Antibody Fv mutants against a phage C2 domain-containing protein

The target was a C2 domain-containing protein, possibly just one domain of it, from an uncultured Caudovirales phage. Its site spanned an acidic loop with exposed hydrophobic residues and a second stretch nearer the C-terminus. All structures and binding effects below came from prediction, and none from laboratory measurement.

Target sequence: MADVEKLHYKIGLSGTYWDKKPIYSILVNDQVKETRQIDTASDEVFFVEFDCEVLEGPCTLKIRLENKENPDTVTDDTTEEFVILKDMLLNIESVEIDEIDLGNLLFTAKFIGDDPSRPVLDKCKHLGWNGAWTLEFTSPFYIWLLENI

Starting Fv: VH: EVQLLESGGGVVQPGGSLRLSCAASGFTLSDYTMNWVRQAPGRGLEWVSAIRDQNGRTYYADSVKGRFTISRDNSKNTLYLQMNSLRAEDTAVYYCAKLVLASSGEYSINAINYWGQGTLVTVSS VL: DIVMTQSPLSLPVTPGEPASISCRSSQSLLNRDGKYNLDWYLQKPGQSPQLLIYLASKRLSGVPDRFSGSGSGTDFTLKISRVEAEDVGVYYCMQSKRARLTFGQGTRLEIK

The predicted pose of the binder on its target:
């Protein structure tokens, strides 16, 4: 019975920030693969690569922003308009699984904040509060690709 | 579970006062701009007042300025509307409304995404 | 204040047919991000309002795709491609460009 698939992940990330640098986590099937504080310049892209085995069936890839606090967003309080002057974001630039760039398949992911009163965002690649961007896929991976291309 | 529970509505004579409360649960109230929005019977929605999330700056509709005061108690996670010098035209259901302001990188979200169930204020003799 | 004007104010619709609601603002709702701070809310009978569309065209997660928003500048439209019985209620547009929020008068959608 073939029930384990080893997949290679390459994830392009960047952080937008003005003071505190973002801390991110990457999880496959809710198991943490990496947690790090970004050490690149604001908006500079970097890549995370790893292999991970998954069982056949439903799978998730999660990318989390971990350390955002209220002062990391600075708003203009001199006008009646709602204007953000400075912010902290975690940006998901690309995801490759087994050398396949998922491209528009990333837009099937949902961003769900840790604060349940925040709206769930579809087609979100820029994480502006603590929470998880979750991509659902299945193993075997190329069957999932064929069903969704 | 996210909830906004208004209370303090009732019947009051013109010139009287009431204080409305909105107890928030499932989120930290001071993280968001909070609003009062009212709806007179058979009428549309009318914004009344807001208190900003970070600086606590307050805003009022011209129809209530000088008579109503919005405030919050962060230790009780509760929003208030003190209504003084009430008039017949203040008769309405009063809603507590949570506004979210956040960037998603490409755009800023700025929308009311939770409403309470409302509390009825009736101003009549 | 930014005045929001809706039309029509009453909209009887046969089930399965499209509906269109117009909203006009007294000033441009363009924000610094190049998007429009215009939201659409539905108040079903006996209920509190609920958010449907934000930034003129973005559907809140869970809102059926038969709802769509469009427009720019001062002119905005909410469309329902095929009206269902559960869509009955009063629809409001609202501007959030200024902290002093303002609503349209409401459009009552009814099944005829």
């Amino acid at each position: 019975m073939a029930d384990v698939e080893k997949l290679h992940y390459k994830i392009g990330l960047s952080g937008t920030y003005w003071d505190k640098k973002p801390i991110y986590s990457i999880l496959v099937n809710d198991q943490v693969k990496e947690t790090r504080q970004i050490d690149t310049a604001s908006d500079e892209v970097f890549f995370v690569e790893f292999d991970c085995e998954v069982l056949e069936g439903p799978c998730t890839l999660k990318i989390r922003l971990e350390n955002k606090e209220n002062p990391d967003t600075v708003t203009d309080d001199t006008t009646e308009e709602f204007v953000i002057l400075k912010d902290m974001l975690l940006n998901i630039e690309s995801v490759e699984i087994d050398e396949i760039d998922l491209g528009n398949l990333l837009f099937t992911a949902k961003f769900i904040g840790d604060d349940p009163s925040r709206p769930v965002l579809d087609k979100c690649k820029h994480l502006g509060w603590n929470g998880a961007w979750t991509l659902e896929f299945t193993s075997p991976f190329y069957i999932w690709l064929l069903e969704n291309i | 579970e996210v909830q906004l529970l208004e209370s303090g509505g009732g019947v009051v004579q013109p010139g009287g006062s009431l204080r409305l409360s909105c107890a928030a649960s499932g989120f930290t109230l001071s993280d968001y701009t909070m609003n009062w929005v009212r709806q007179a019977p058979g009428r549309g929605l009318e914004w009344v007042s807001a208190i900003r999330d970070q600086n606590g700056r307050t805003y009022y509709a011209d129809s209530v300025k000088g008579r109503f005061t919005i405030s919050r108690d962060n230790s009780k996670n509760t929003l208030y509307l003190q209504m003084n010098s009430l008039r017949a035209e203040d008769t309405a259901v009063y809603y507590c409304a949570k506004l979210v302001l956040a960037s998603s990188g490409e755009y800023s979200i700025n929308a009311i995404n939770y409403w309470g169930q409302g509390t009825l204020v009736t101003v009549s003799s | 204040d930014i005045v929001m004007t809706q039309s029509p104010l009453s909209l009887p619709v046969t089930p399965g047919e499209p509906a269109s609601i117009s909203c006009r603002s007294s000033q441009s709702l363009l924000n610094r991000d190049g998007k429009y701070n215009l939201d659409w809310y539905l108040q079903k009978p006996g209920q509190s309002p609920q958010l449907l569309i934000y930034l003129a065209s973005k559907r809140l997660s869970g809102v059926p795709d038969r709802f769509s928003g469009s427009g720019s500048g001062t002119d905005f439209t909410l469309k329902i491609s095929r009206v269902e019985a559960e869509d009955v209620g009063v629809y409001y547009c609202m501007q959030s460009k200024r902290a002093r929020l303002t609503f349209g008068q409401g459009t009552r959608l009814e099944i005829k």

Numbering is sequential along each chain. Binder residues are marked VH or VL, and unmarked residues belong to the target. In the starting design, the first running best, VH and VL gathered around Glu80 and Phe82, while CDR-H1 and CDR-H3 lay along Asp115 to Trp129.

Mutant 1. VH S103T+G105S probably bound about as strongly as the starting design. In CDR-H3, VH Thr103 rested against Ile84, which the serine had only grazed, and position 105 stayed marginal. VH Tyr107 gained contact with Lys123 and Cys124, but VH Ile109 left Leu121, so gains and losses may have cancelled.

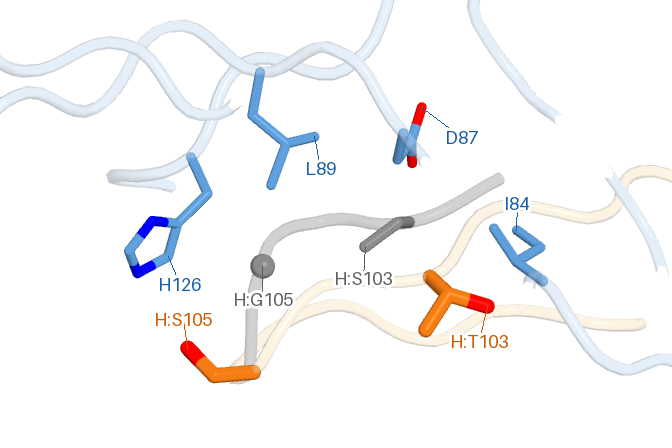
VH S103T+G105S near Ile84, Asp87, Leu89 and His126, with old side chains gray, new ones orange and target residues blue. In every panel, a dashed line is a polar contact in that particular model; the text follows the consensus of the predictions, so the two can differ.

Mutant 2. VH A102V basically left predicted binding as it was. Alanine at this CDR-H3 position already lay against Trp129, and the larger valine found no additional partner. The hydrogen bond from VH Asp31 to Asn70 disappeared.

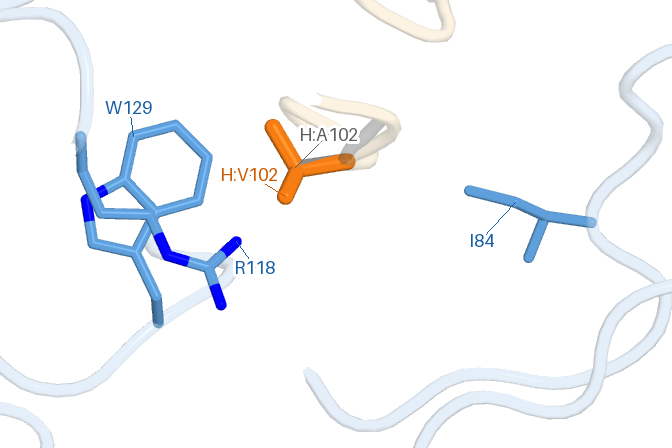
VH A102V with Ile84, Arg118 and Trp129.

Mutant 3. VH S103T+Y114R was probably a neutral change. This time VH Thr103 only skimmed Ile84. At the end of CDR-H3, VH Arg114 traded the tyrosine's packing against Ser117 for a hydrogen bond to the Pro116 backbone, apparently an even exchange.

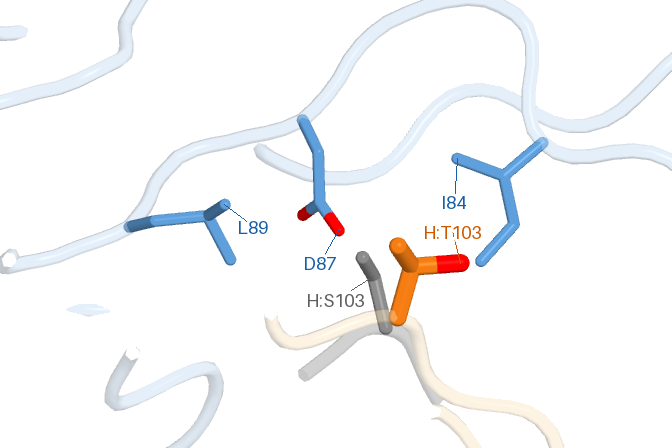
VH S103T with Ile84, Asp87 and Leu89.

Mutant 4. With VL Y54W, predicted affinity stayed about where it was. The framework tyrosine had scarcely reached Leu121, whereas the broader tryptophan covered both Pro119 and Leu121. The contacts did not explain why this extra hydrophobic packing brought no gain.

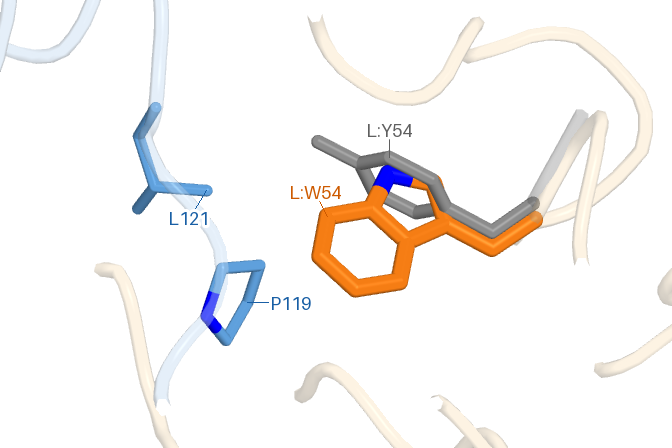
VL Y54W with Pro119 and Leu121.

Mutant 5. VH T33I+S104Y+I109L probably bound as well as the running best. VH Ile33 in CDR-H1 kept the Phe82 contact. In CDR-H3, VH Tyr104 settled against Leu121, Cys124 and His126, which serine had only brushed, and position 109 shifted from Leu121 to Pro119. Lost packing by VH Val100 and VH Asn110 may have offset the new contacts.

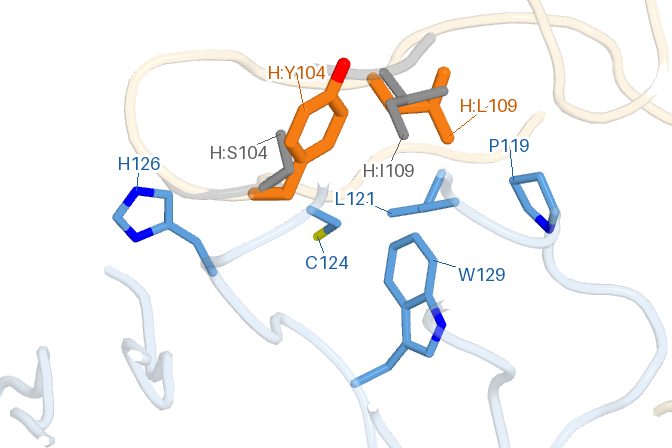
VH S104Y+I109L with Pro119, Leu121, Cys124, His126 and Trp129.

Mutant 6. VH L99F made essentially no difference to modelled binding. Both side chains at this CDR-H3 position leaned on Phe82, so an aromatic partner seemed to offer nothing over an aliphatic one.

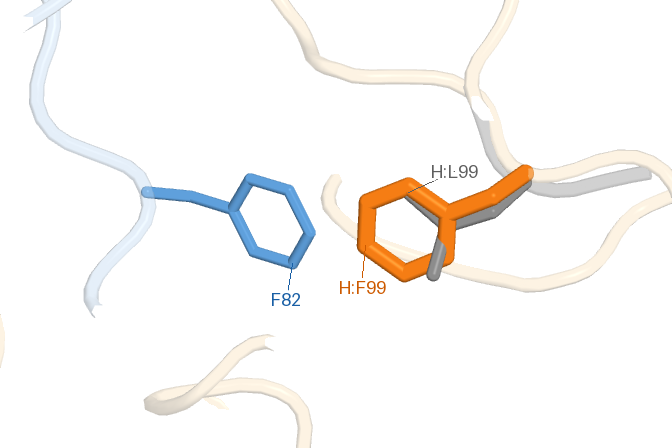
VH L99F with Phe82.

Mutant 7. VH Y107K + VL K35N+R98K was probably neutral. Neither VH position 107 nor VL position 35 engaged the target steadily, before or after. In CDR-L3, VL Lys98 kept the arginine's positive charge and its loose approach to Glu80, Glu81 and Phe82.

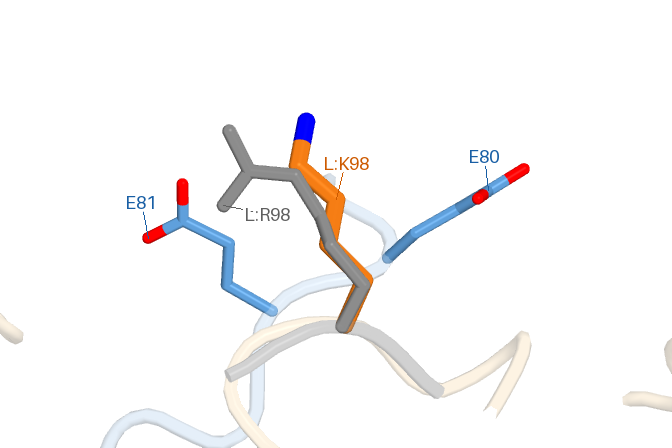
VL R98K with Glu80 and Glu81.

Mutant 8. With VH N55H+L99G+S103V, computed affinity held roughly steady. VH His55 in CDR-H2 and VH Val103 firmed up faint contacts with Asp77 and Ile84, respectively, while VH Gly99 gave up Phe82. Either the gains compensated or the leucine had contributed little.

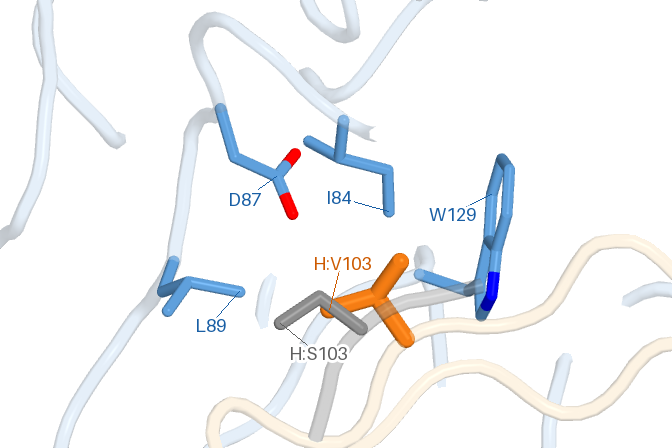
VH S103V with Ile84, Asp87, Leu89 and Trp129.

Mutant 9. VH Y59Q+K98L probably bound far less strongly, and the starting design remained the running best. In CDR-H2, VH Gln59 largely lost the tyrosine's packing against Glu80. At the base of CDR-H3, VH Lys98 had lain against Ser117 and hydrogen-bonded to its backbone, a bond no leucine side chain can make. VH Phe27 also left Ser117. Both parts of the site appeared to loosen, and either mutation could have been responsible.

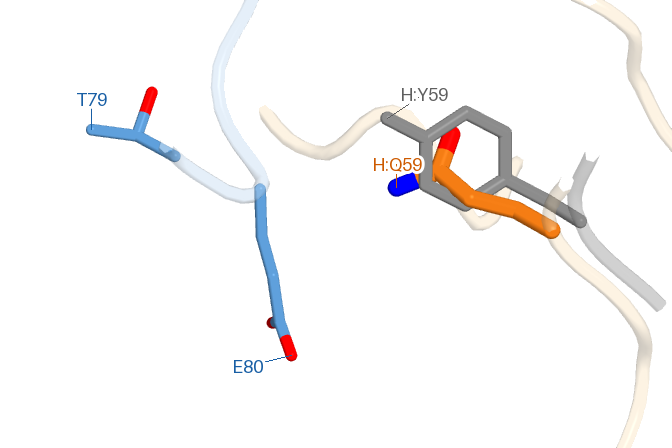
VH Y59Q with Thr79 and Glu80.

Mutant 10. VH S104I boosted predicted binding and became the running best. Where the small, polar serine had made only glancing contacts, isoleucine nestled against Leu121 and Trp129, probably burying their greasy surfaces. VH Ser103 also met Leu89 and VL Ser61 hydrogen-bonded to Asp122, although VH Ile109 left Leu121. The tyrosine in mutant 5 had not engaged Trp129, which may have mattered, though it came with other mutations.

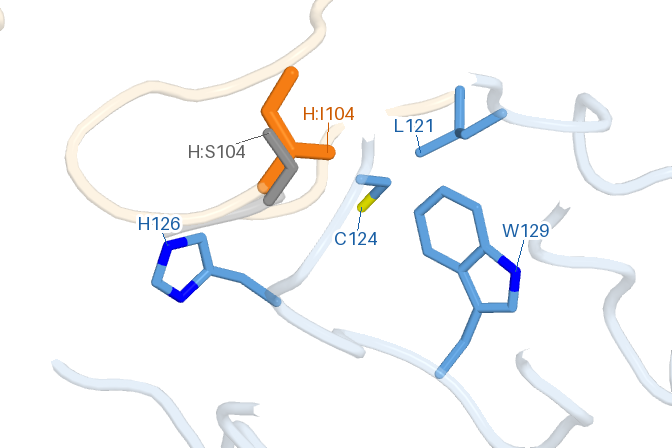
VH S104I with Leu121, Cys124, His126 and Trp129.

Mutant 11. VH G26S+Y59L + VL A99V, added to VH S104I, was probably a better binder and was carried forward. VH Ser26 in CDR-H1 stayed peripheral, and VH Leu59 preserved the packing against Glu80. In CDR-L3, VL Val99 kept the alanine's backbone hydrogen bond to Glu80 and its contacts with Glu80 and Phe82, and also reached Glu81. VH Arg52 left Thr75 and Phe82 and, with VH Arg57, bonded to the Thr79 backbone. A closer fit to the acidic loop was plausible, but no mutation could be credited alone.

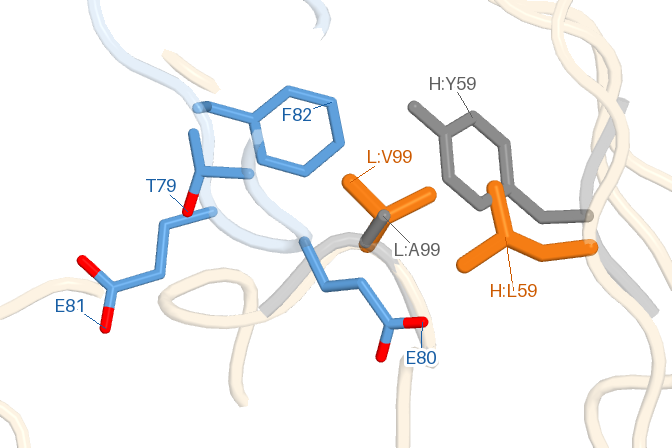
VL A99V + VH Y59L with Thr79, Glu80, Glu81 and Phe82.

Mutant 12. With VH L59Y+L101F, predicted affinity rose, giving a new running best. The restored VH Tyr59 still lay against Glu80. In CDR-H3, VH Phe101 retained the leucine's contacts with Phe82 and Ile84 and extended to Thr75 and Val83. VH Arg52 returned to Phe82, and the Thr79 bonds went. The ring plausibly covered this hydrophobic patch more fully, although its effect was not separated from the reversion.

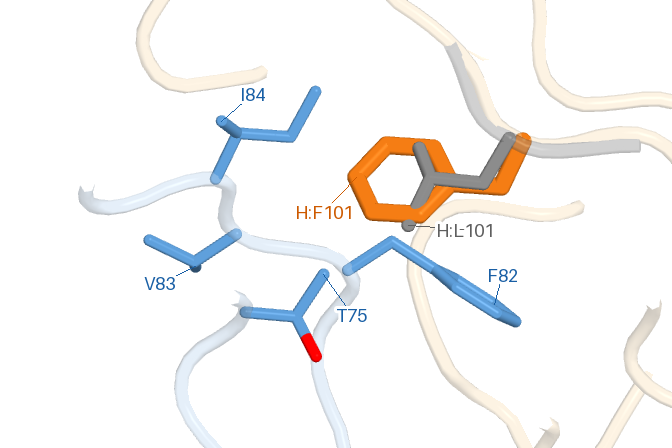
VH L101F with Thr75, Phe82, Val83 and Ile84.

Mutant 13. VH I109M+N113W + VL Y54R probably bound much more weakly than the running best and was dropped. VH Met109 kept Pro119 and added Trp129, while VL Arg54 had no lasting contact. VH Trp113 lay against Pro119 but forfeited the asparagine's hydrogen bond to the Ser117 backbone. VH Val100 lost Pro119 and VH Ile104 lost Leu121, suggesting that added bulk had displaced CDR-H3, though no mutation was tested alone.

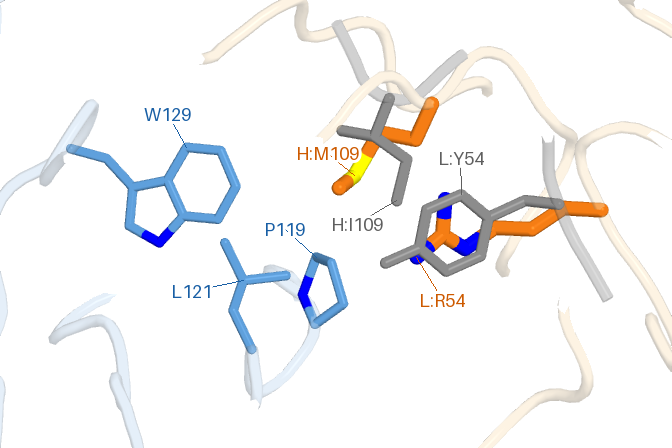
VH I109M + VL Y54R with Pro119, Leu121 and Trp129.

Mutant 14. VL R98Q left expected binding basically unchanged and was not kept. In the running best, VL Arg98 formed a salt bridge with Glu81, which uncharged glutamine could not. VL Lys97 moved against Glu81, so either it compensated or the bridge had been worth little.

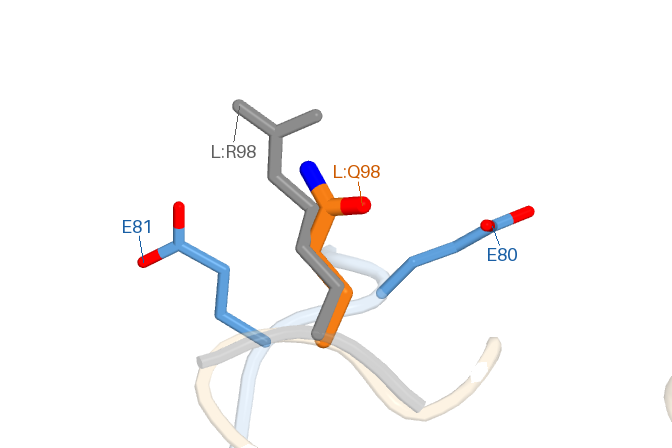
VL R98Q with Glu80 and Glu81.

The overall best was mutant 12, predicted to bind far better than the start, with a confidently modelled interface. It carried VH G26S+L101F+S104I + VL A99V.

Final Fv: VH: EVQLLESGGGVVQPGGSLRLSCAASSFTLSDYTMNWVRQAPGRGLEWVSAIRDQNGRTYYADSVKGRFTISRDNSKNTLYLQMNSLRAEDTAVYYCAKLVFASIGEYSINAINYWGQGTLVTVSS VL: DIVMTQSPLSLPVTPGEPASISCRSSQSLLNRDGKYNLDWYLQKPGQSPQLLIYLASKRLSGVPDRFSGSGSGTDFTLKISRVEAEDVGVYYCMQSKRVRLTFGQGTRLEIK

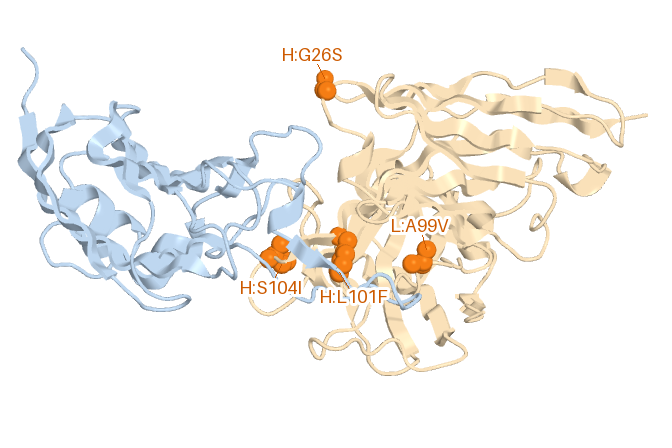
The whole final complex, with the target pale blue, the binder pale orange and side chains that differ from the start as orange spheres.

The predictions favored hydrophobic cover of two target patches. The clearest case was isoleucine at VH 104 against Leu121 and Trp129. Around Phe82 and Ile84, improved combinations included phenylalanine at VH 101 and valine at VL 99, with tyrosine or leucine at VH 59 against Glu80. Between the patches, the favored designs kept the polar side chains of VH Lys98 and VH Asn113 bonded to the Ser117 backbone. Both large predicted losses removed one of those bonds, albeit alongside other mutations, so hydrophobic replacements there looked best avoided, as did glutamine at VH 59 and crowding near Pro119. Larger nonpolar side chains alone at VH 99, VH 102 or VL 54 brought no predicted gain, and the Glu81 salt bridge appeared dispensable.